# Substitutions in an antibody against ribosomal protein bL21

The target is bacterial large ribosomal subunit protein bL21: MYAVVETGGKQYRVQEGDSLVVERLDAPADGEVALERVLLVADGETCKVGTPVVDGARVVARVEKHLRGPKVTVFTYKAKKNQHRKLGHRQELTRLRIEKIEG

The starting antibody Fv, with heavy and light chains each numbered sequentially, is: VH: QVQLQQSGPRLVRPSQTLSLTCAISGDSVTNRLSAWSWIRQSPSRGLEWLGRTWFSARRLDDYAVSVKSRITVNPDTSRNQFTLQLNSVTPEDTALYYCARGYSEDERDIFPIDYWGQGTLVTVSS VL: QSALTQPASVSGSPGQSITISCTGTSSDVGLLFDLSWYQQHPDKAPKVLLYEVDERASGVSSRFSGSKSGNTASLTISGLQAEDQADYHCSSDKLGLIIVFGGGTKLTVL

This is the structural model for those sequences.
Amino acid sequence: MYAVVETGGKQYRVQEGDSLVVERLDAPADGEVALERVLLVADGETCKVGTPVVDGARVVARVEKHLRGPKVTVFTYKAKKNQHRKLGHRQELTRLRIEKIEG
Amino acid sequence: QVQLQQSGPRLVRPSQTLSLTCAISGDSVTNRLSAWSWIRQSPSRGLEWLGRTWFSARRLDDYAVSVKSRITVNPDTSRNQFTLQLNSVTPEDTALYYCARGYSEDERDIFPIDYWGQGTLVTVSS
Amino acid sequence: QSALTQPASVSGSPGQSITISCTGTSSDVGLLFDLSWYQQHPDKAPKVLLYEVDERASGVSSRFSGSKSGNTASLTISGLQAEDQADYHCSSDKLGLIIVFGGGTKLTVL
């Protein structure tokens, strides 16, 4: 059994027990979250496909840790001033443990 | 100074469980800036990370896919050590086993491995 | 099974500069990952040289430097010395997921 969920503008194929890293979520460490934008649920020979989401489906996950990604260099362009800047940036992320696929 | 001292058997029979222990001095197994790994090395596979245990709000464990069904890495807070258990070993598990610390000085969620145990050559053979 | 590819061996003469490459997929090198380099002399445990691609570990000579372009990271050793003869391993730490090592590169100092 697996599901495809959408969070932070990205899609993830998940199974119960998986760990994954997503865009920062607003929940405390060791807290429970529900990922409610479920695009697909596959359970053996059955497959529920969302239009765009599968009604009544959700994925229950636990926040293992909030973290920052590797340092990257970001160029920005300010059209008002025609400027280019080089910035150091670390993406804010959340590591999850998938506990249950409901639906 | 952090030191990692390994102990455990050097010969294990096929189908048995390989158990190794890594004693820690100069740090705590519950230090939230540290992650505690087992890594093995063989001529055919080079260095292979097996798994780790570490603490955030609670204990977290990560395992390599290749051994996930057979491995457990356990911290022992009372003795300040951590252990490897690898079930159902075969001759392909013969390797030099290291325990290792990954450490993040300023909570930047990266853990370069800065201390390694002395290594334990484990042979899996009848 | 290594997802990071290194040359099996490289060689150089004292005083020269050499470069060791480490190539992976975008999932191993380019995204959300921390890339490190380790030096290993015979019969000894590895020792960290660099992390985060180009940050030197404490006590590591400035002769060791790192870079990344696309899916390839590089370790450069300038002013090659006899004691640099060792195995070199790259490693990728996929934050909260797995650690992967390259196959290793034997450096011979001629």

Every structure and outcome here is a computed prediction, plausible but not measured.

## Heavy S56D/L60S and light L32E

Heavy S56 hydrogen-bonds to the backbone of target E64 and rests against K65. Heavy L60 lies against target E64, while light L32 only grazes target P70 and Q91. What happens when all three become more polar?

The candidate scores below its parent, the starting design, which is kept. It has no reliably predicted binding pose. An aspartate might repel target E64, and a serine might cover it poorly, but these effects cannot be separated.

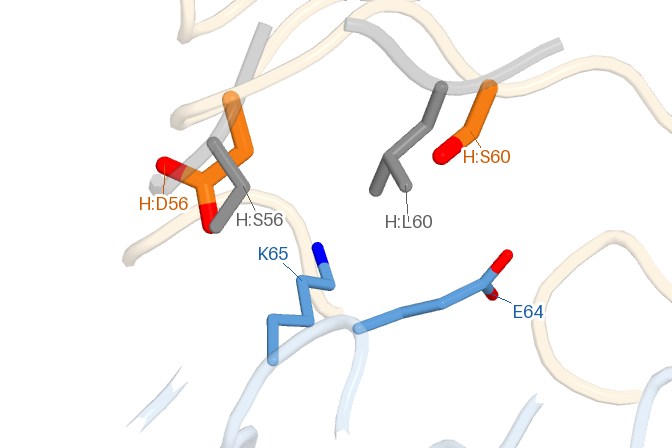
Heavy S56D/L60S beside target E64 and K65, with old side chains gray, new ones orange and target residues blue. The close-ups each come from a single predicted structure, whose polar contacts are dashed; the text goes by what most predictions agree on, which may be fewer bonds.

## Heavy W54Y

The large ring of heavy W54, in CDR-H2, leans on target K65. How does a tyrosine compare?

It scores about level with the parent, so tryptophan stays. Tyrosine gives up the K65 contact and hydrogen-bonds to target R95, which looks like a roughly even trade.

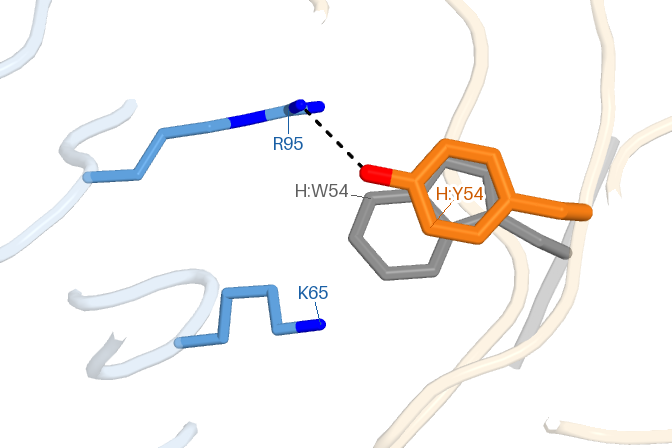
Heavy W54Y with target K65 and R95.

## Heavy L60R

Heavy L60 touches target E64, an acidic residue. What does a positively charged arginine do here?

This candidate scores far below the parent and is dropped, with no dependable pose to inspect. Pairing opposite charges is tempting, but the target also brings R95 and R97 to this area. A long, charged side chain may be repelled by them or simply fit badly.

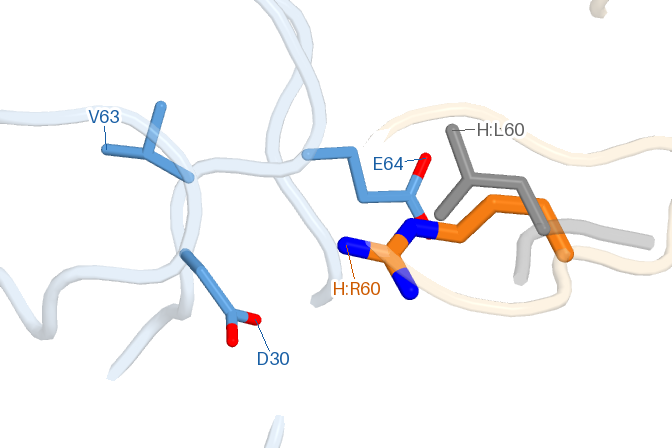
Heavy L60R with target D30, V63 and E64.

## Heavy L60R and light L32N/G96Y

Arginine again replaces the leucine on target E64. Alongside it come substitutions at light L32, which skims target P70 and Q91, and light G96, whose backbone hydrogen-bonds to target R95. How does the combination fare?

It scores below the parent, which stands, and its placement on the target is uncertain. Tyrosine may crowd the backbone where glycine sat, but we cannot blame it, since heavy L60R alone causes a larger fall.

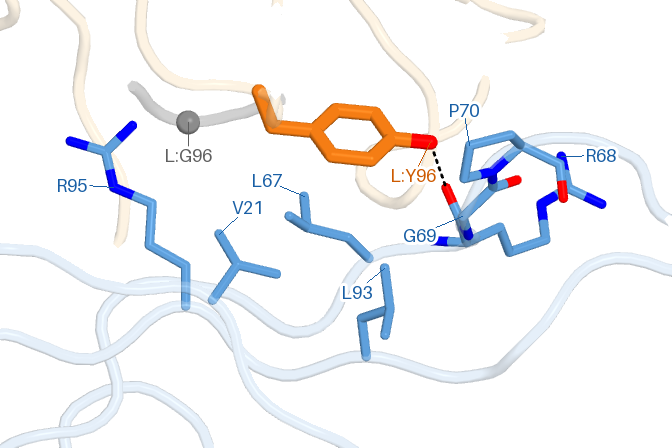
Light G96Y among target V21, L67, P70, L93 and R95.

## Heavy L60I

Isoleucine has the same atoms as leucine but branches closer to the backbone. Does that matter where heavy L60 meets target E64?

It does: the candidate scores above the parent and takes its place. Heavy I60 still lies against E64, and the backbone of light L95 gains a hydrogen bond to target R95. The different branching may let the whole antibody settle a little differently, with effects reaching the other chain.

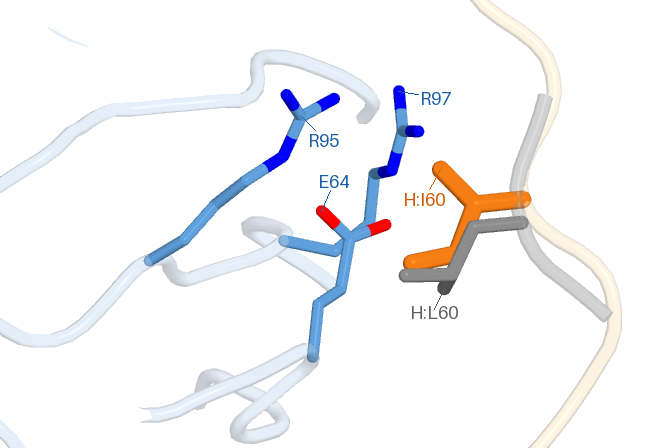
Heavy L60I with target E64, R95 and R97.

## Heavy R58W/R108T and light F33Y

Heavy R58 forms a salt bridge with target D30 but sits near the like charge of target R62. Heavy R108 is similarly close to target R90, and light F33 rests on target P70. What follows from replacing both arginines and adding a hydroxyl to the ring?

The result scores below the parent and is set aside. No trustworthy pose emerges. Losing the D30 salt bridge may cost more than any relief from repulsion, though no substitution is tested alone.

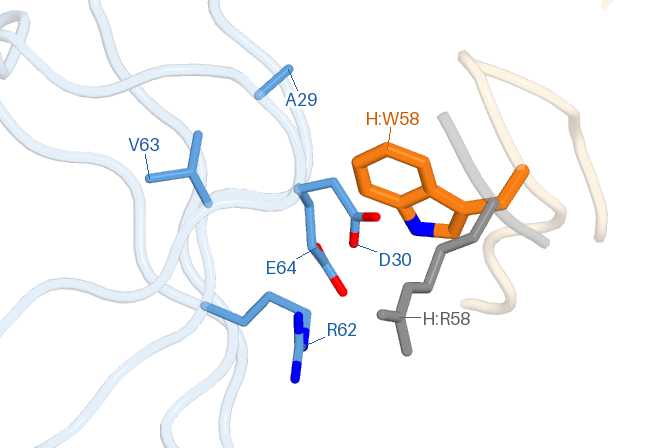
Heavy R58W near target A29, D30, R62 and E64.

## Light E55W

Light E55, in CDR-L2, only brushes target K71. What does a large aromatic ring do in place of this acid?

Tryptophan scores below the parent, so glutamate remains. The ring finds no consistent partner, although the backbone of light G96 regains its hydrogen bond to target R95. Perhaps a negative charge is useful near this basic part of the target even without close contact.

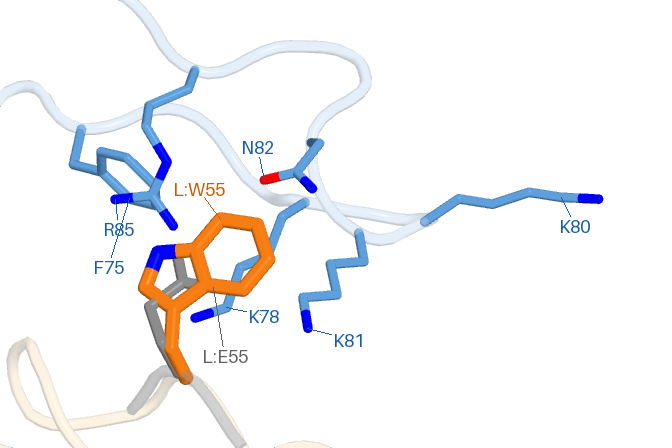
Light E55W with target F75, K78, K80, K81 and R85, the old binder laid onto the new pose.

## Light L97Y

In CDR-L3, light L97 lies across target S19, L20 and V21, consecutive residues of a strand. How does the bigger tyrosine suit that surface?

It scores below leucine, and the parent is unchanged. Tyrosine keeps only the V21 contact, and light L95 loses its backbone hydrogen bond to target R95. A flat, rigid ring probably follows this strand less well than a branched aliphatic side chain.

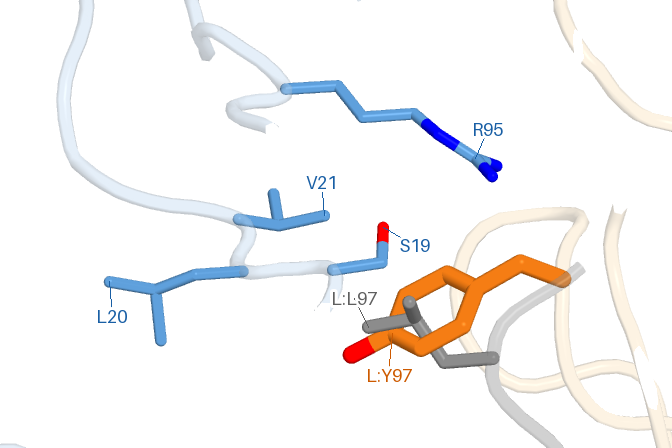
Light L97Y with target S19, L20, V21 and R95.

## Heavy I60L/D61S and light E55Q

Heavy I60, against target E64, returns to leucine. Two acids also become neutral: heavy D61, whose backbone hydrogen-bonds to target R97, and light E55, at the fringe of target K71. Where does this leave the design?

It scores far below the parent and is discarded, without a credible pose. We already know that leucine ranks behind isoleucine here. The size of the fall suggests that removing negative charge near basic target residues adds to the cost, but neither acid can be singled out.

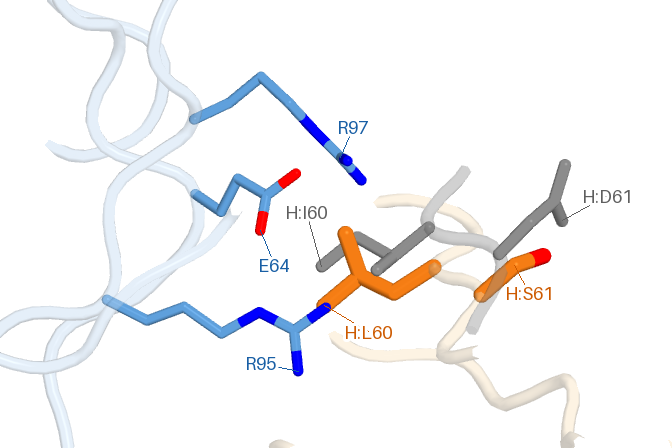
Heavy I60L/D61S with target E64, R95 and R97.

## Light L95Q

Light L95 touches the hydrophobic target residues V21 and L67, and its backbone bonds to target R95. What happens with a polar glutamine?

The candidate scores about the same as the parent and is not carried forward. Glutamine retains only a glancing contact with V21, so the contacts do not explain why the ranking holds.

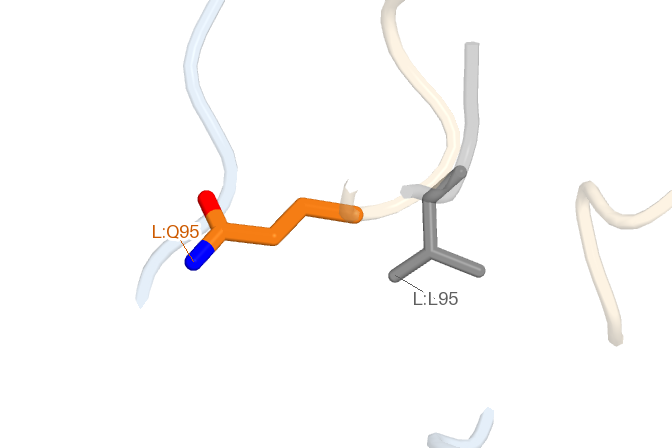
Light L95Q, with the old binder laid onto the new pose and no target residue near enough to draw.

## Light F33I

The ring of light F33, in CDR-L1, sits on target P70, a common pairing of aromatic and proline. How does isoleucine compare?

It scores neither clearly above nor below the parent, which is retained. Isoleucine hardly reaches P70. Light L95 gains target L93 but loses L67 and its bond to R95, while light L97 loses target L20. The ring appears dispensable, though these shifts do not readily account for the tie.

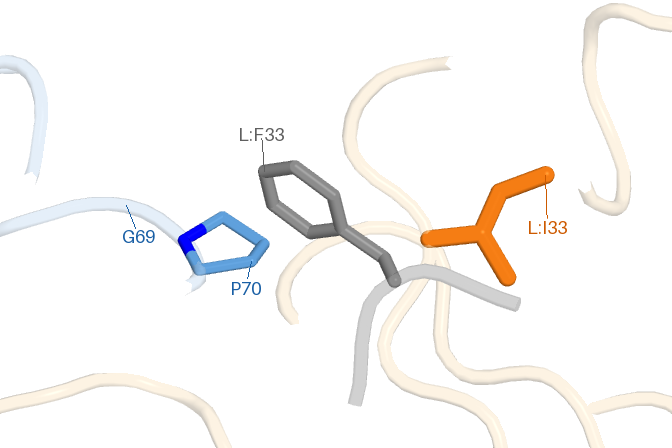
Light F33I with target G69 and P70.

## Heavy E107P

Heavy E107, in CDR-H3, makes only faint contact with target K65. Proline removes its charge and restricts the backbone. Which way does the ranking go?

The candidate scores above the parent and becomes the new one. The backbone of heavy P107 hydrogen-bonds to target K65. Heavy D106 gains a salt bridge to target R68, and heavy R108 bonds to R68 backbone to backbone, although their like charges come close.

In exchange, heavy D109 loses its salt bridge to target K65, and both it and light L95 leave target L67. Proline plausibly favors a loop shape that presents its neighbors to R68.

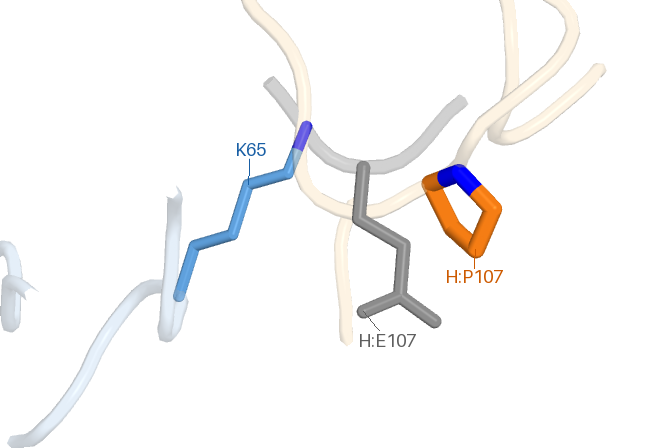
Heavy E107P with target K65.

## Heavy F111P and light D34Y/L95Y

Heavy F111 scarcely reaches target K65, light D34 lies against target P70, and light L95 now rests on target V21 alone. What do another proline and two tyrosines bring?

Together they score above the parent, and all three are carried forward. Light Y34 hydrogen-bonds to the backbone of target R68 and G69 while covering G69 and P70. Light Y95 spreads over target V21, L67, G69, P70 and L93, and its backbone bonds to R95. Heavy P111 has no stable target contact.

Elsewhere, heavy S56 gains contact with target K65, heavy D109 loses a backbone bond to that lysine, and light F33 leaves target P70. The tyrosines seem to fill out this surface, but the gain belongs to the set, since proline could also help by shaping CDR-H3.

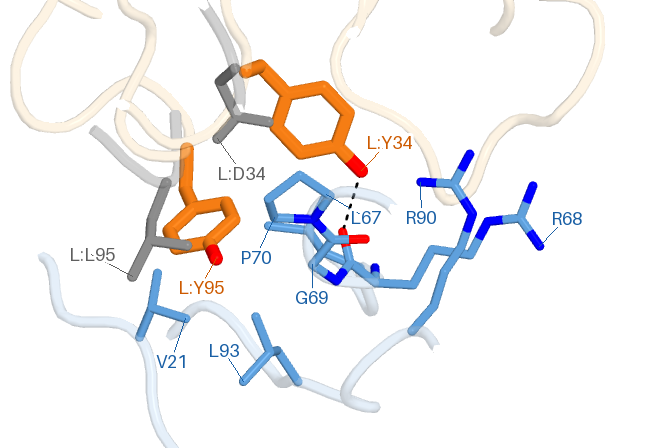
Light D34Y/L95Y with target V21, L67, R68, G69, P70 and L93.

## Heavy R32K/W54Y and light Y95L

Heavy R32 just skims target K65, heavy W54 leans on it, and light Y95 spans the patch around target V21, L67 and P70. How do two conservative substitutions and a return to leucine add up?

They score below the parent, which stays. Light L95 holds only target V21 and L93, without the bond to R95. Heavy K32 has no steady partner, heavy Y54 merely grazes target K65 and R95, and heavy S56 no longer rests on K65. Because heavy W54Y is about neutral in the starting design, suspicion falls on losing light Y95, though this candidate does not isolate it.

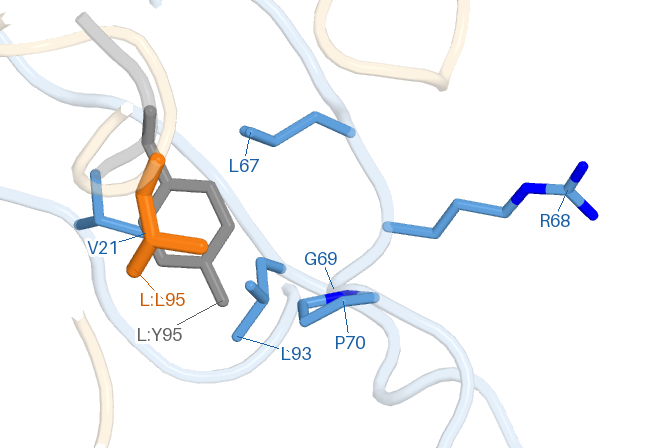
Light Y95L with target V21, L67, G69, P70 and L93.

## Light L97I

Light L97 now contacts target S19 and V21. Does moving the branch point matter at this position?

Isoleucine scores about even with the parent, so leucine is kept. It holds S19 and lets go of V21. Tyrosine's poorer showing here suggests that compact aliphatic shape matters more than any particular contact.

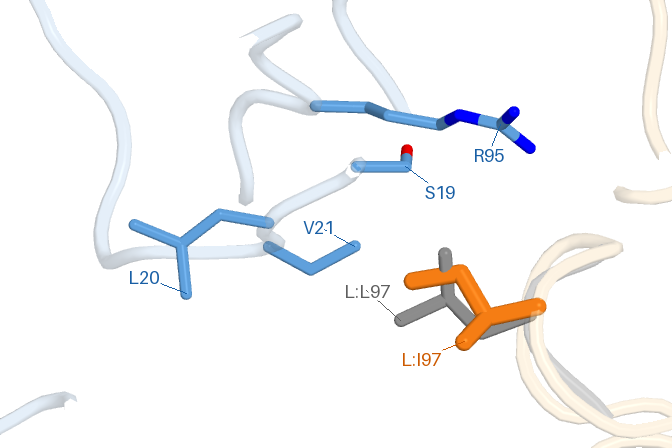
Light L97I with target S19, L20, V21 and R95.

## The design with heavy L60I/E107P/F111P and light D34Y/L95Y

This parent is the best of the series. It scores far above the start, and its interface is predicted with confidence.

Its sequence is: VH: QVQLQQSGPRLVRPSQTLSLTCAISGDSVTNRLSAWSWIRQSPSRGLEWLGRTWFSARRIDDYAVSVKSRITVNPDTSRNQFTLQLNSVTPEDTALYYCARGYSEDPRDIPPIDYWGQGTLVTVSS VL: QSALTQPASVSGSPGQSITISCTGTSSDVGLLFYLSWYQQHPDKAPKVLLYEVDERASGVSSRFSGSKSGNTASLTISGLQAEDQADYHCSSDKYGLIIVFGGGTKLTVL

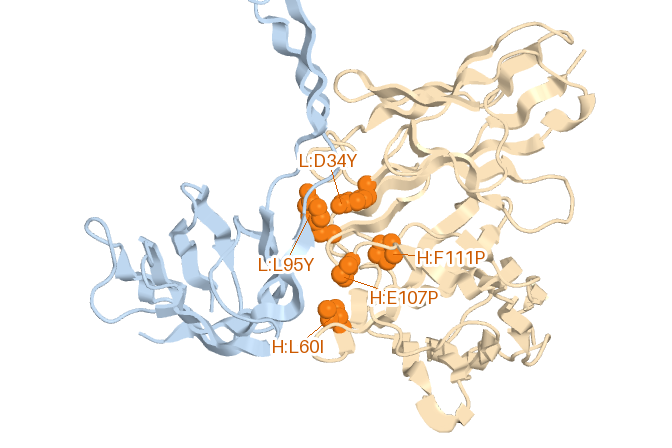
The final complex, with the target pale blue, the binder pale orange and side chains that differ from the start as orange spheres.

So what does bL21 want from a binder? Around target E64 and K65, the predictions favor isoleucine at heavy 60 and accept tryptophan or, in the starting design, tyrosine at heavy 54. Nearby, the small heavy S56 bonds to the target backbone. They favor proline at heavy 107, with the surrounding loop engaging target R68. Over target V21, L67, G69, P70 and L93, they favor tyrosines at light 34 and 95, introduced together with heavy P111. Light 97 suits leucine or isoleucine.

The modelled interface also pairs charges. Heavy D62 meets target R95, heavy D106 and D109 meet R68, heavy D109 and light E52 meet R90, and light E55 meets K71. With the signs reversed, heavy R58 meets target D30. Most of these pairs are not tested singly.

The predictions disfavor arginine at heavy 60, tryptophan at light 55 and tyrosine at light 97. On this largely basic surface, they lean toward keeping acids that have a partner and adding bulk only where there is a surface for it to fit.